# Shaping a minibinder against antitoxin HicB

A tryptophan on a β-strand is the landmark of this site on the Sanguibacter antitoxin HicB, where strands lie beside a helix. The binder is a helical protein of 70 residues.

Target sequence: MTLYTADAVRDGRWWLLTVDGVGATQSRSLKDAPDAVRGLVSAMQDVDPSTVEVTIHPQIGTDLLEHVEAARESVVRAARLQADAAAQSRAAARELLSIGLTGKDIATILDVSPQRVSQLLAS

Starting binder: MSYDELRAREYPRASEEAKERARRKFRAMGYTPEEIRRAEEFIRAGEAPEDERLLQLVFYFFSFVMFLEQ

Backbone model:
Amino acid sequence: MTLYTADAVRDGRWWLLTVDGVGATQSRSLKDAPDAVRGLVSAMQDVDPSTVEVTIHPQIGTDLLEHVEAARESVVRAARLQADAAAQSRAAARELLSIGLTGKDIATILDVSPQRVSQLLAS
Amino acid sequence: MSYDELRAREYPRASEEAKERARRKFRAMGYTPEEIRRAEEFIRAGEAPEDERLLQLVFYFFSFVMFLEQ
Repeated sequence: MTLYTADAVRDGRWWLLTVDGVGATQSRSLKDAPDAVRGLVSAMQDVDPSTVEVTIHPQIGTDLLEHVEAARESVVRAARLQADAAAQSRAAARELLSIGLTGKDIATILDVSPQRVSQLLAS
Repeated sequence: MSYDELRAREYPRASEEAKERARRKFRAMGYTPEEIRRAEEFIRAGEAPEDERLLQLVFYFFSFVMFLEQ
């Protein structure tokens, strides 16, 4: 279970729903907003919607363009952090391999799947 | 400016590579080429369809093009 927070801004007949580091969607009502965000996260991150927890945070008076621009910046920042984490994981996996550990031991130490270790060592 | 209008303004500015990646992704999710074509038409027009399935496609397809594939 991963918790996501969506900011909801009124935009005409829609609530614009932005999820930091993920993207944006819309719903007609705040009641429908959690399901709309769950669908967004599922589509953007290829995860099962049932593993997604959502909290909706309505915001009154927020400038729409500023909100959209902030959301775009957060996605860029998240992508950079993800790339950095992947690079660090690759380096750690290679170092552990160099001292003689098996892929299974590396997976345990790094707390990732053996499949993920294979991906890290192949890149 | 409404977010519907923002979609119409920004979508033509997105790269064809990003659009094609989105088309492949949503085809893999089970959307038909016709559904995707219609969604792109609504995006370019700055409009929202009445059909719920197509509406969700408009929202998620645009978000994918603009937020994750830049």

All structures and binding effects described here are computed, not measured in a laboratory. Each candidate mutates the current lead, the best design so far, and its mutations are kept only if it takes over that role.

## The target strands and helix 4

Q: Binder Phe59, in helix 4, rests against target Trp14 and Gln26. Is Phe59His predicted to be affinity-enhancing, affinity-reducing or affinity-neutral?

A: Strongly affinity-reducing. No reliable bound arrangement emerges, so the cause is uncertain, though a more polar ring may suit the tryptophan less well.

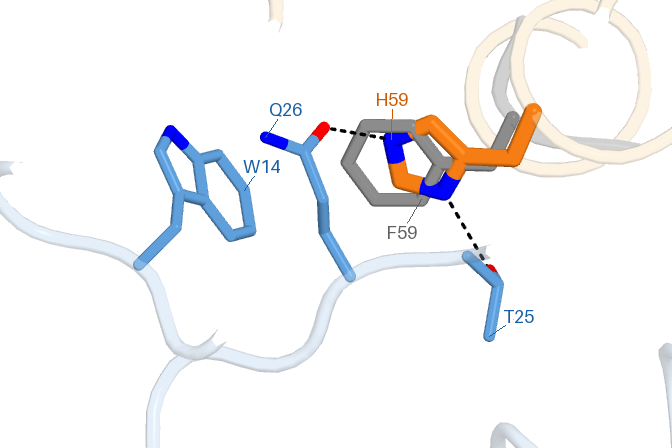
Phe59His beside target Trp14, Thr25 and Gln26, with the old side chain gray, the new one orange and target residues blue. Only one of the repeated predictions is pictured each time, with dashes for its possible hydrogen bonds; the discussion ignores those that don't recur across predictions.

Q: One face of helix 4 carries both Phe59 and Phe64, which touches target Met44. What affinity change is expected for Phe59Asn + Phe64Tyr?

A: An increase, making this the current lead. Asn59 hydrogen-bonds to target Gln26, Tyr64 stays on Met44, and the binder shifts, its Glu50 forming a salt bridge with target Arg13. A compact amide may suit the polar strand, but neither mutation can be credited alone.

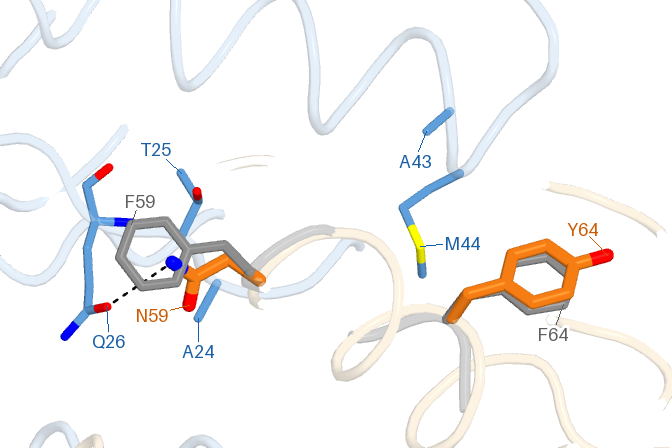
Phe59Asn + Phe64Tyr near target Thr25, Gln26 and Met44, with the old binder superimposed on the new pose.

Q: Binder loop residue Glu50 pairs with target Arg13 and Arg28, while Ser63 in helix 4 hydrogen-bonds to the target's Ala24 backbone. Does Glu50Gln + Ser63Arg outperform the current lead?

A: No, it is predicted to underperform badly. Both salt bridges vanish and the binder shifts, with Arg63 bonding to the target's Val22 backbone. Lost charge pairing, added bulk or both could be responsible.

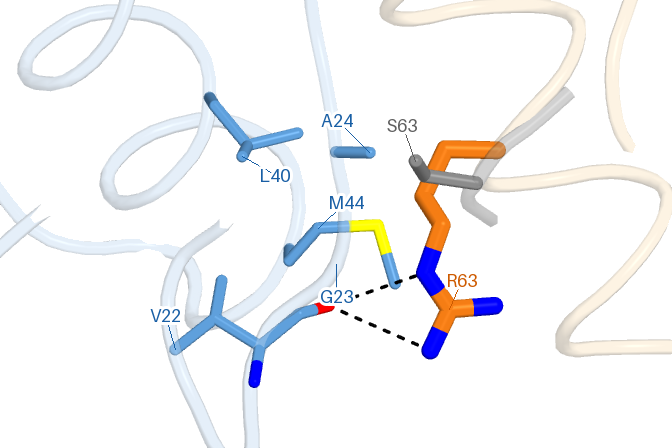
Ser63Arg among target Val22, Gly23, Ala24, Leu40 and Met44.

## Along the target helix

Q: Binder loop residue Ala48 touches target Trp14. Tyr60, in helix 4, lies against target Thr25, Gly39, Leu40 and Ala43 and hydrogen-bonds to the Ala36 backbone. Is Ala48Met + Tyr60Lys bad news for binding?

A: Yes, predicted binding weakens. Met48 still meets Trp14, but Lys60 loses Thr25 and the hydrogen bond. A flexible, charged chain probably covers this patch less well than a ring.

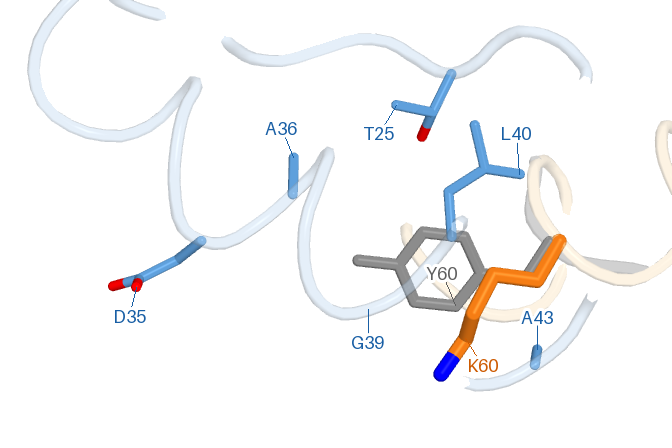
Tyr60Lys facing target Thr25, Ala36, Gly39, Leu40 and Ala43.

Q: Two turns beyond Tyr60 and its patch, binder Leu68 contacts target Met44. How would you categorise Tyr60Phe + Leu68Val?

A: Affinity-neutral in the prediction. Val68 hardly reaches Met44, while Phe60 keeps the ring's packing without the hydrogen bond. The ring therefore seems to matter more than its hydroxyl.

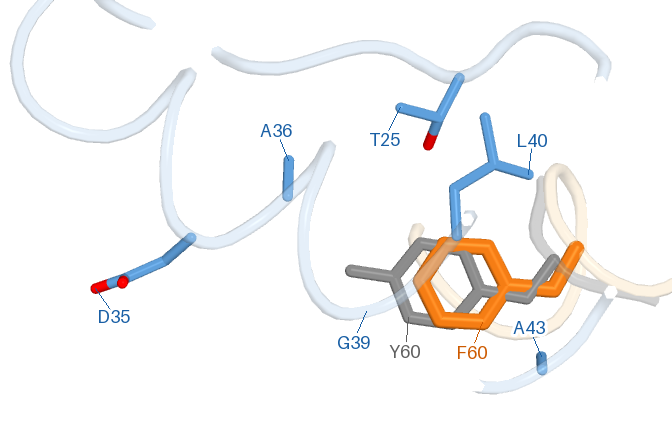
Tyr60Phe with target Thr25, Ala36, Gly39, Leu40 and Ala43.

## Across strands and helix

Q: In helix 4, Leu55 leans on target Trp14 and Asn59 bonds to target Gln26. What affinity change is expected for Leu55Met + Asn59His?

A: A large decrease. Met55 leaves Trp14, and although His59 bonds to Gln26, binder Asp4 and Arg7 no longer do. Histidine may disturb this polar network, consistent with its earlier poor showing.

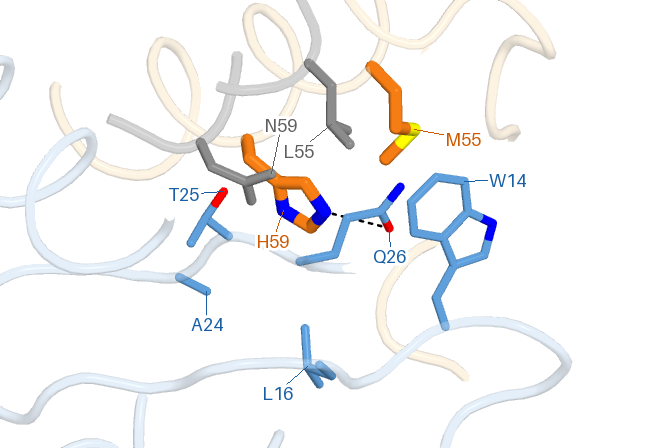
Leu55Met + Asn59His near target Trp14, Thr25 and Gln26.

Q: Binder Arg13, in helix 1, sits near the like-charged target Arg80, and Tyr64 covers target Met44. Does Arg13Gln + Tyr64Arg outperform the current lead?

A: No, its modelled binding is weaker, even though the like-charge pairing is gone. Arg64 keeps Met44 and gains target Asp46 and the Ala43 backbone, but binder Lys25 loses its own bond to that backbone. The arginine may be competing for partners already served.

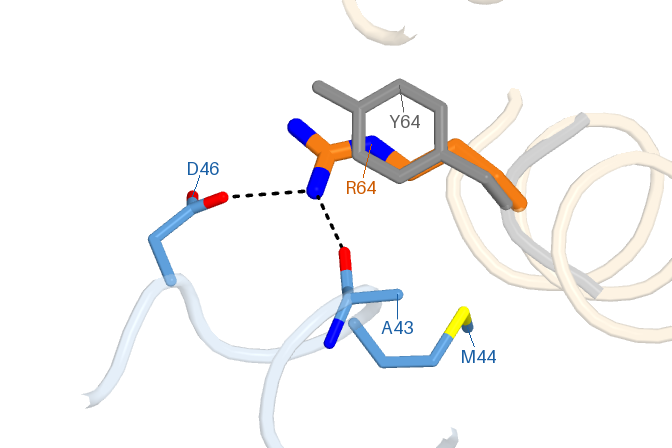
Tyr64Arg beside target Ala43, Met44 and Asp46.

Q: Binder Asn59 contacts target Thr25 and Gln26. Is removing its side chain with Asn59Gly bad news?

A: Neither good nor bad, by prediction. Gly59 only grazes the strand, while binder Leu55 gains target Gln26 and Ser27. The asparagine's hydrogen bond appears dispensable, perhaps because neighbours compensate.

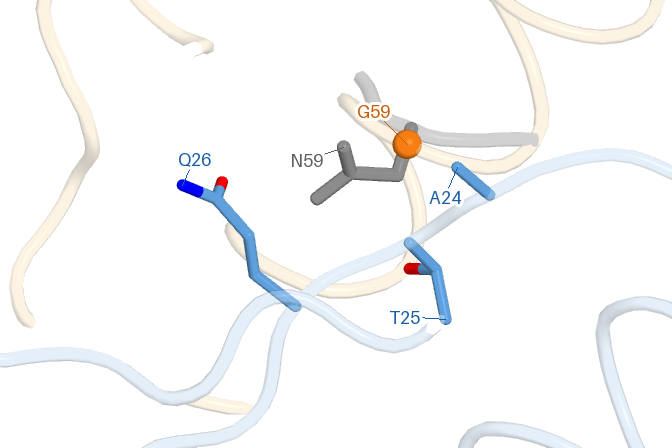
Asn59Gly opposite target Ala24, Thr25 and Gln26.

Q: Binder Met29, in helix 2, touches target Ala43, and Ser63 bonds to the target's Ala24 backbone. Which category fits Met29Trp + Ser63Trp?

A: Affinity-reducing, as computed. Both tryptophans reach additional target residues, but the binder shifts, the Ala24 bond disappears, and binder Tyr60 loses target Thr25 and Ala36. Extra contact apparently cannot repay the displacement.

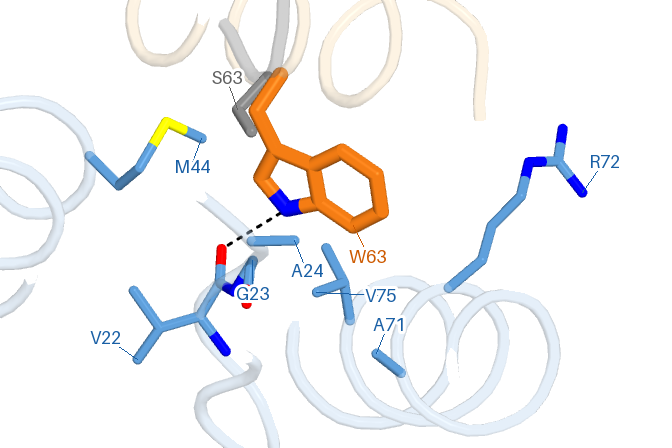
Ser63Trp near target Val22, Ala24, Met44, Arg72 and Val75, with the old binder superimposed on the new pose.

## Binder helices 1 and 2 and their neighbours

Q: Binder Glu10, in helix 1, touches target Val76, and Leu55 meets target Trp14. What affinity change is expected for Glu10Ala + Leu55Val?

A: None to speak of. Ala10 has no lasting contact, while Val55 retains Trp14. The binder shifts, losing its salt bridge to target Arg13 but gaining contact with target Val68, possibly an even trade.

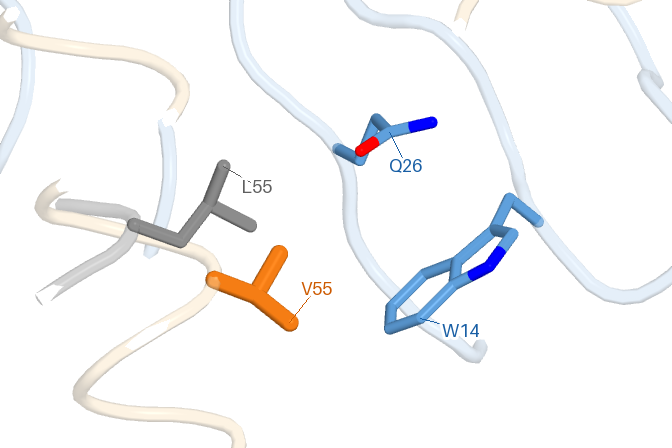
Leu55Val beside target Trp14 and Gln26.

Q: Binder Ser2, just before helix 1, skims target Asp11 and Arg72, while Arg7 hydrogen-bonds to target Gln26. Does Ser2Thr + Arg7Met outperform the current lead?

A: No, predicted binding is far weaker. Thr2 behaves much like serine, but Met7 cannot donate arginine's hydrogen bond and scarcely meets Gln26. That loss is the likelier cause.

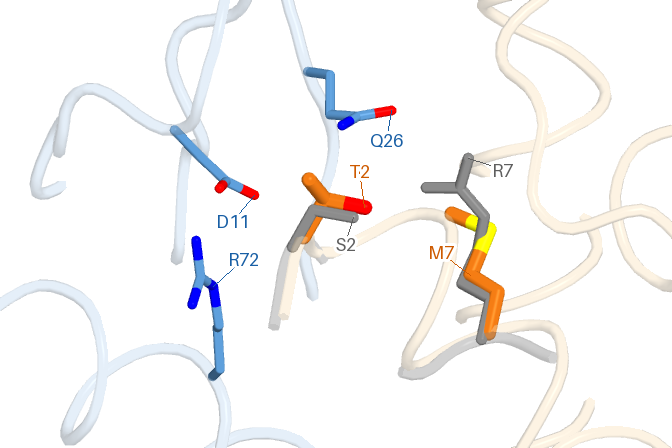
Ser2Thr + Arg7Met with target Asp11, Gln26 and Arg72.

Q: Binder Lys25, in helix 2, bonds to the target's Ala43 backbone and forms a salt bridge with Asp46. Is Lys25His bad news?

A: Yes, modelled affinity falls. His25 keeps the backbone bond but loses the salt bridge and the packing against Ala43. Shorter and mostly uncharged, histidine is probably a poorer partner for the aspartate.

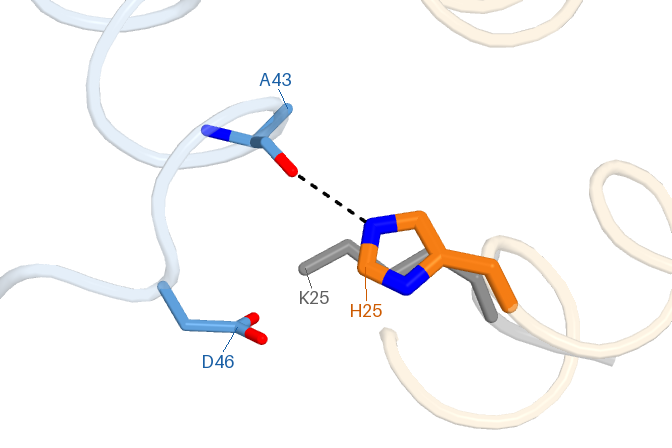
Lys25His beside target Ala43 and Asp46.

Q: Binder Tyr3, in helix 1, bonds through its backbone to target Asp11 and nestles against target Leu16, Gln26 and Val75. How would you categorise Tyr3Asp?

A: Strongly affinity-reducing in the prediction. The binder cannot be placed reliably, but a small, charged side chain is plausibly a poor match for these largely nonpolar neighbours.

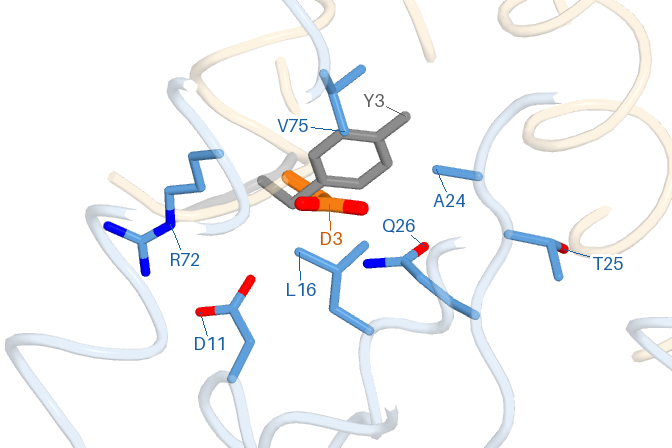
Tyr3Asp superimposed on the earlier pose, near target Asp11, Leu16, Gln26 and Val75.

Q: Binder Tyr3 holds those same contacts, while Arg9, further along helix 1, only brushes target Val76. What affinity change is expected for Tyr3Pro + Arg9Glu?

A: A large decrease, again without a trustworthy complex. Proline lacks both the aromatic ring and a backbone NH, which could explain the result, although Glu9 may contribute.

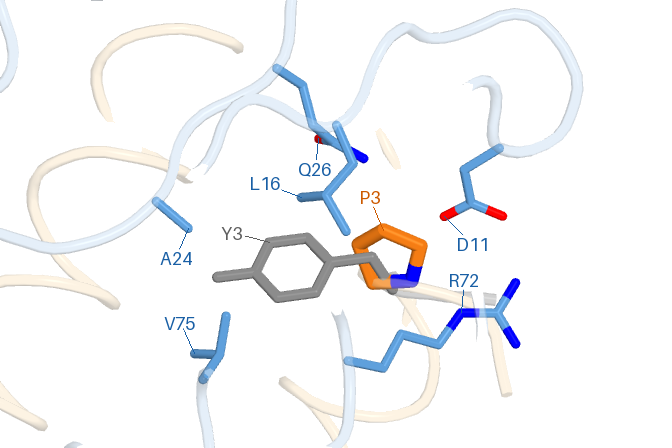
Tyr3Pro superimposed on the earlier pose, near target Asp11, Leu16, Gln26 and Val75.

## Helices 1 and 4, from centre to rim

Q: Binder Asn59 bonds to target Gln26, and Leu68 touches target Met44. Does Asn59Tyr + Leu68Arg outperform the current lead?

A: No, it is predicted to fall far behind. Arg68 makes little contact, and Tyr59 lies on the strand without a hydrogen bond. The binder shifts and its Asp4 and Arg7 release Gln26, suggesting that the ring crowds this network.

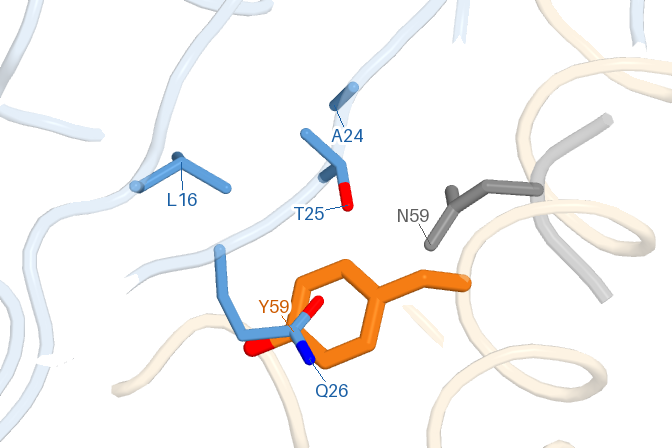
Asn59Tyr facing target Leu16, Ala24, Thr25 and Gln26.

Q: Binder Asp4, in helix 1, bonds to target Gln26, while Gln56, in helix 4, hardly reaches target Ala36. Is Asp4Asn + Gln56Arg bad news?

A: No, it is good news for predicted binding, and this becomes the current lead. Asn4 preserves the hydrogen bond, and Arg56 settles against Ala36. Arginine's reach and its charge near target Asp35 may help, though the two mutations are not tested separately.

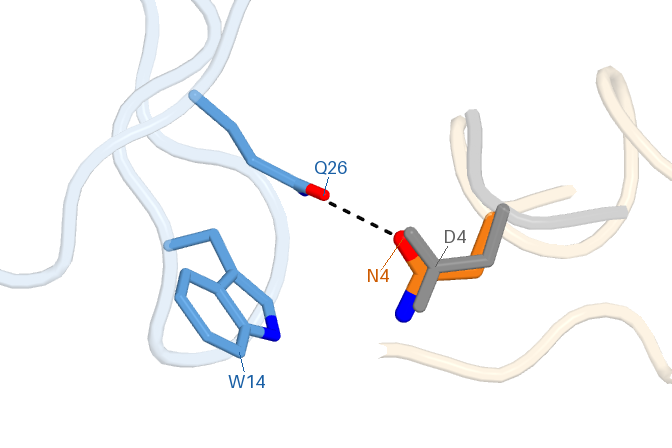
Asp4Asn beside target Trp14 and Gln26.

Q: In this lead, binder Arg9 forms a salt bridge with target Glu73. Which category fits Arg9Asn?

A: Affinity-enhancing, as computed, so the mutation is kept. Asn9 has no lasting target contact, and binder Met1 and Leu6 lose contacts too. These changes do not explain the gain.

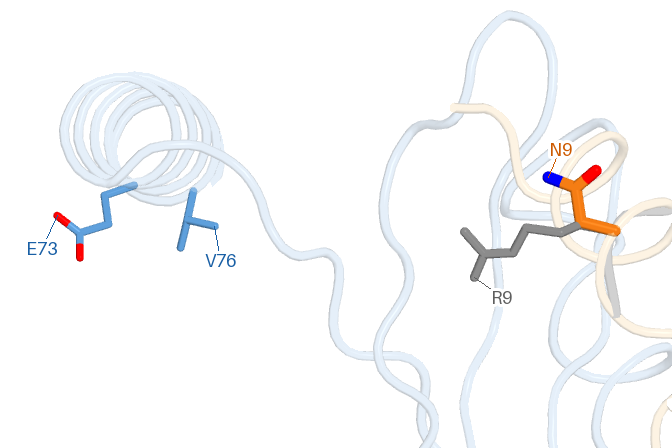
Arg9Asn near target Glu73 and Val76.

## The whole interface

The best design carries Asp4Asn + Arg9Asn + Gln56Arg + Phe59Asn + Phe64Tyr. It is predicted to bind far better than the starting binder, with a confidently modelled interface.

Final binder: MSYNELRANEYPRASEEAKERARRKFRAMGYTPEEIRRAEEFIRAGEAPEDERLLRLVNYFFSYVMFLEQ

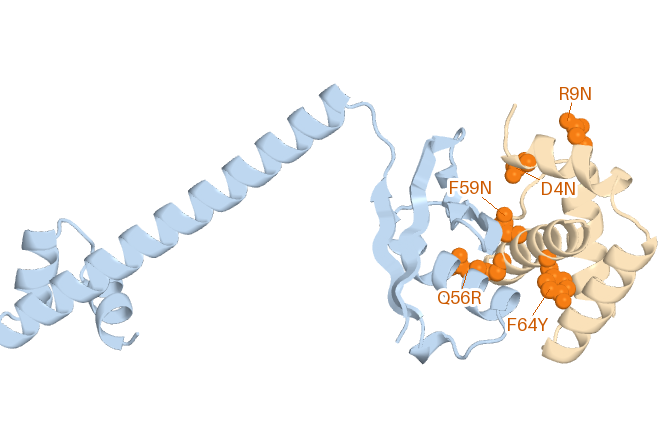
The final complex, with the target pale blue, the binder pale orange and side chains that differ from the start as orange spheres.

Along the target strands, the predictions favor an aromatic residue at binder position 3 against target Leu16, and hydrogen-bonding side chains at 4 and 7 for target Gln26. Binder position 59 does best when small, with asparagine and glycine performing alike. Leucine or valine at 55 can cover target Trp14.

Along the target helix, they favor an aromatic ring at binder position 60, serine at 63 and lysine at 25 for target Asp46. Binder Tyr64 and Arg56 each arrive in an improving pair, while asparagine at 9 improves on arginine by itself.

The predictions discourage histidine or tyrosine at binder position 59, bulk at 63, positive charge at 60 or 64, and giving up Tyr3 or Arg7, although several of these warnings rest on paired mutations. They also suggest caution with added contacts that displace existing ones.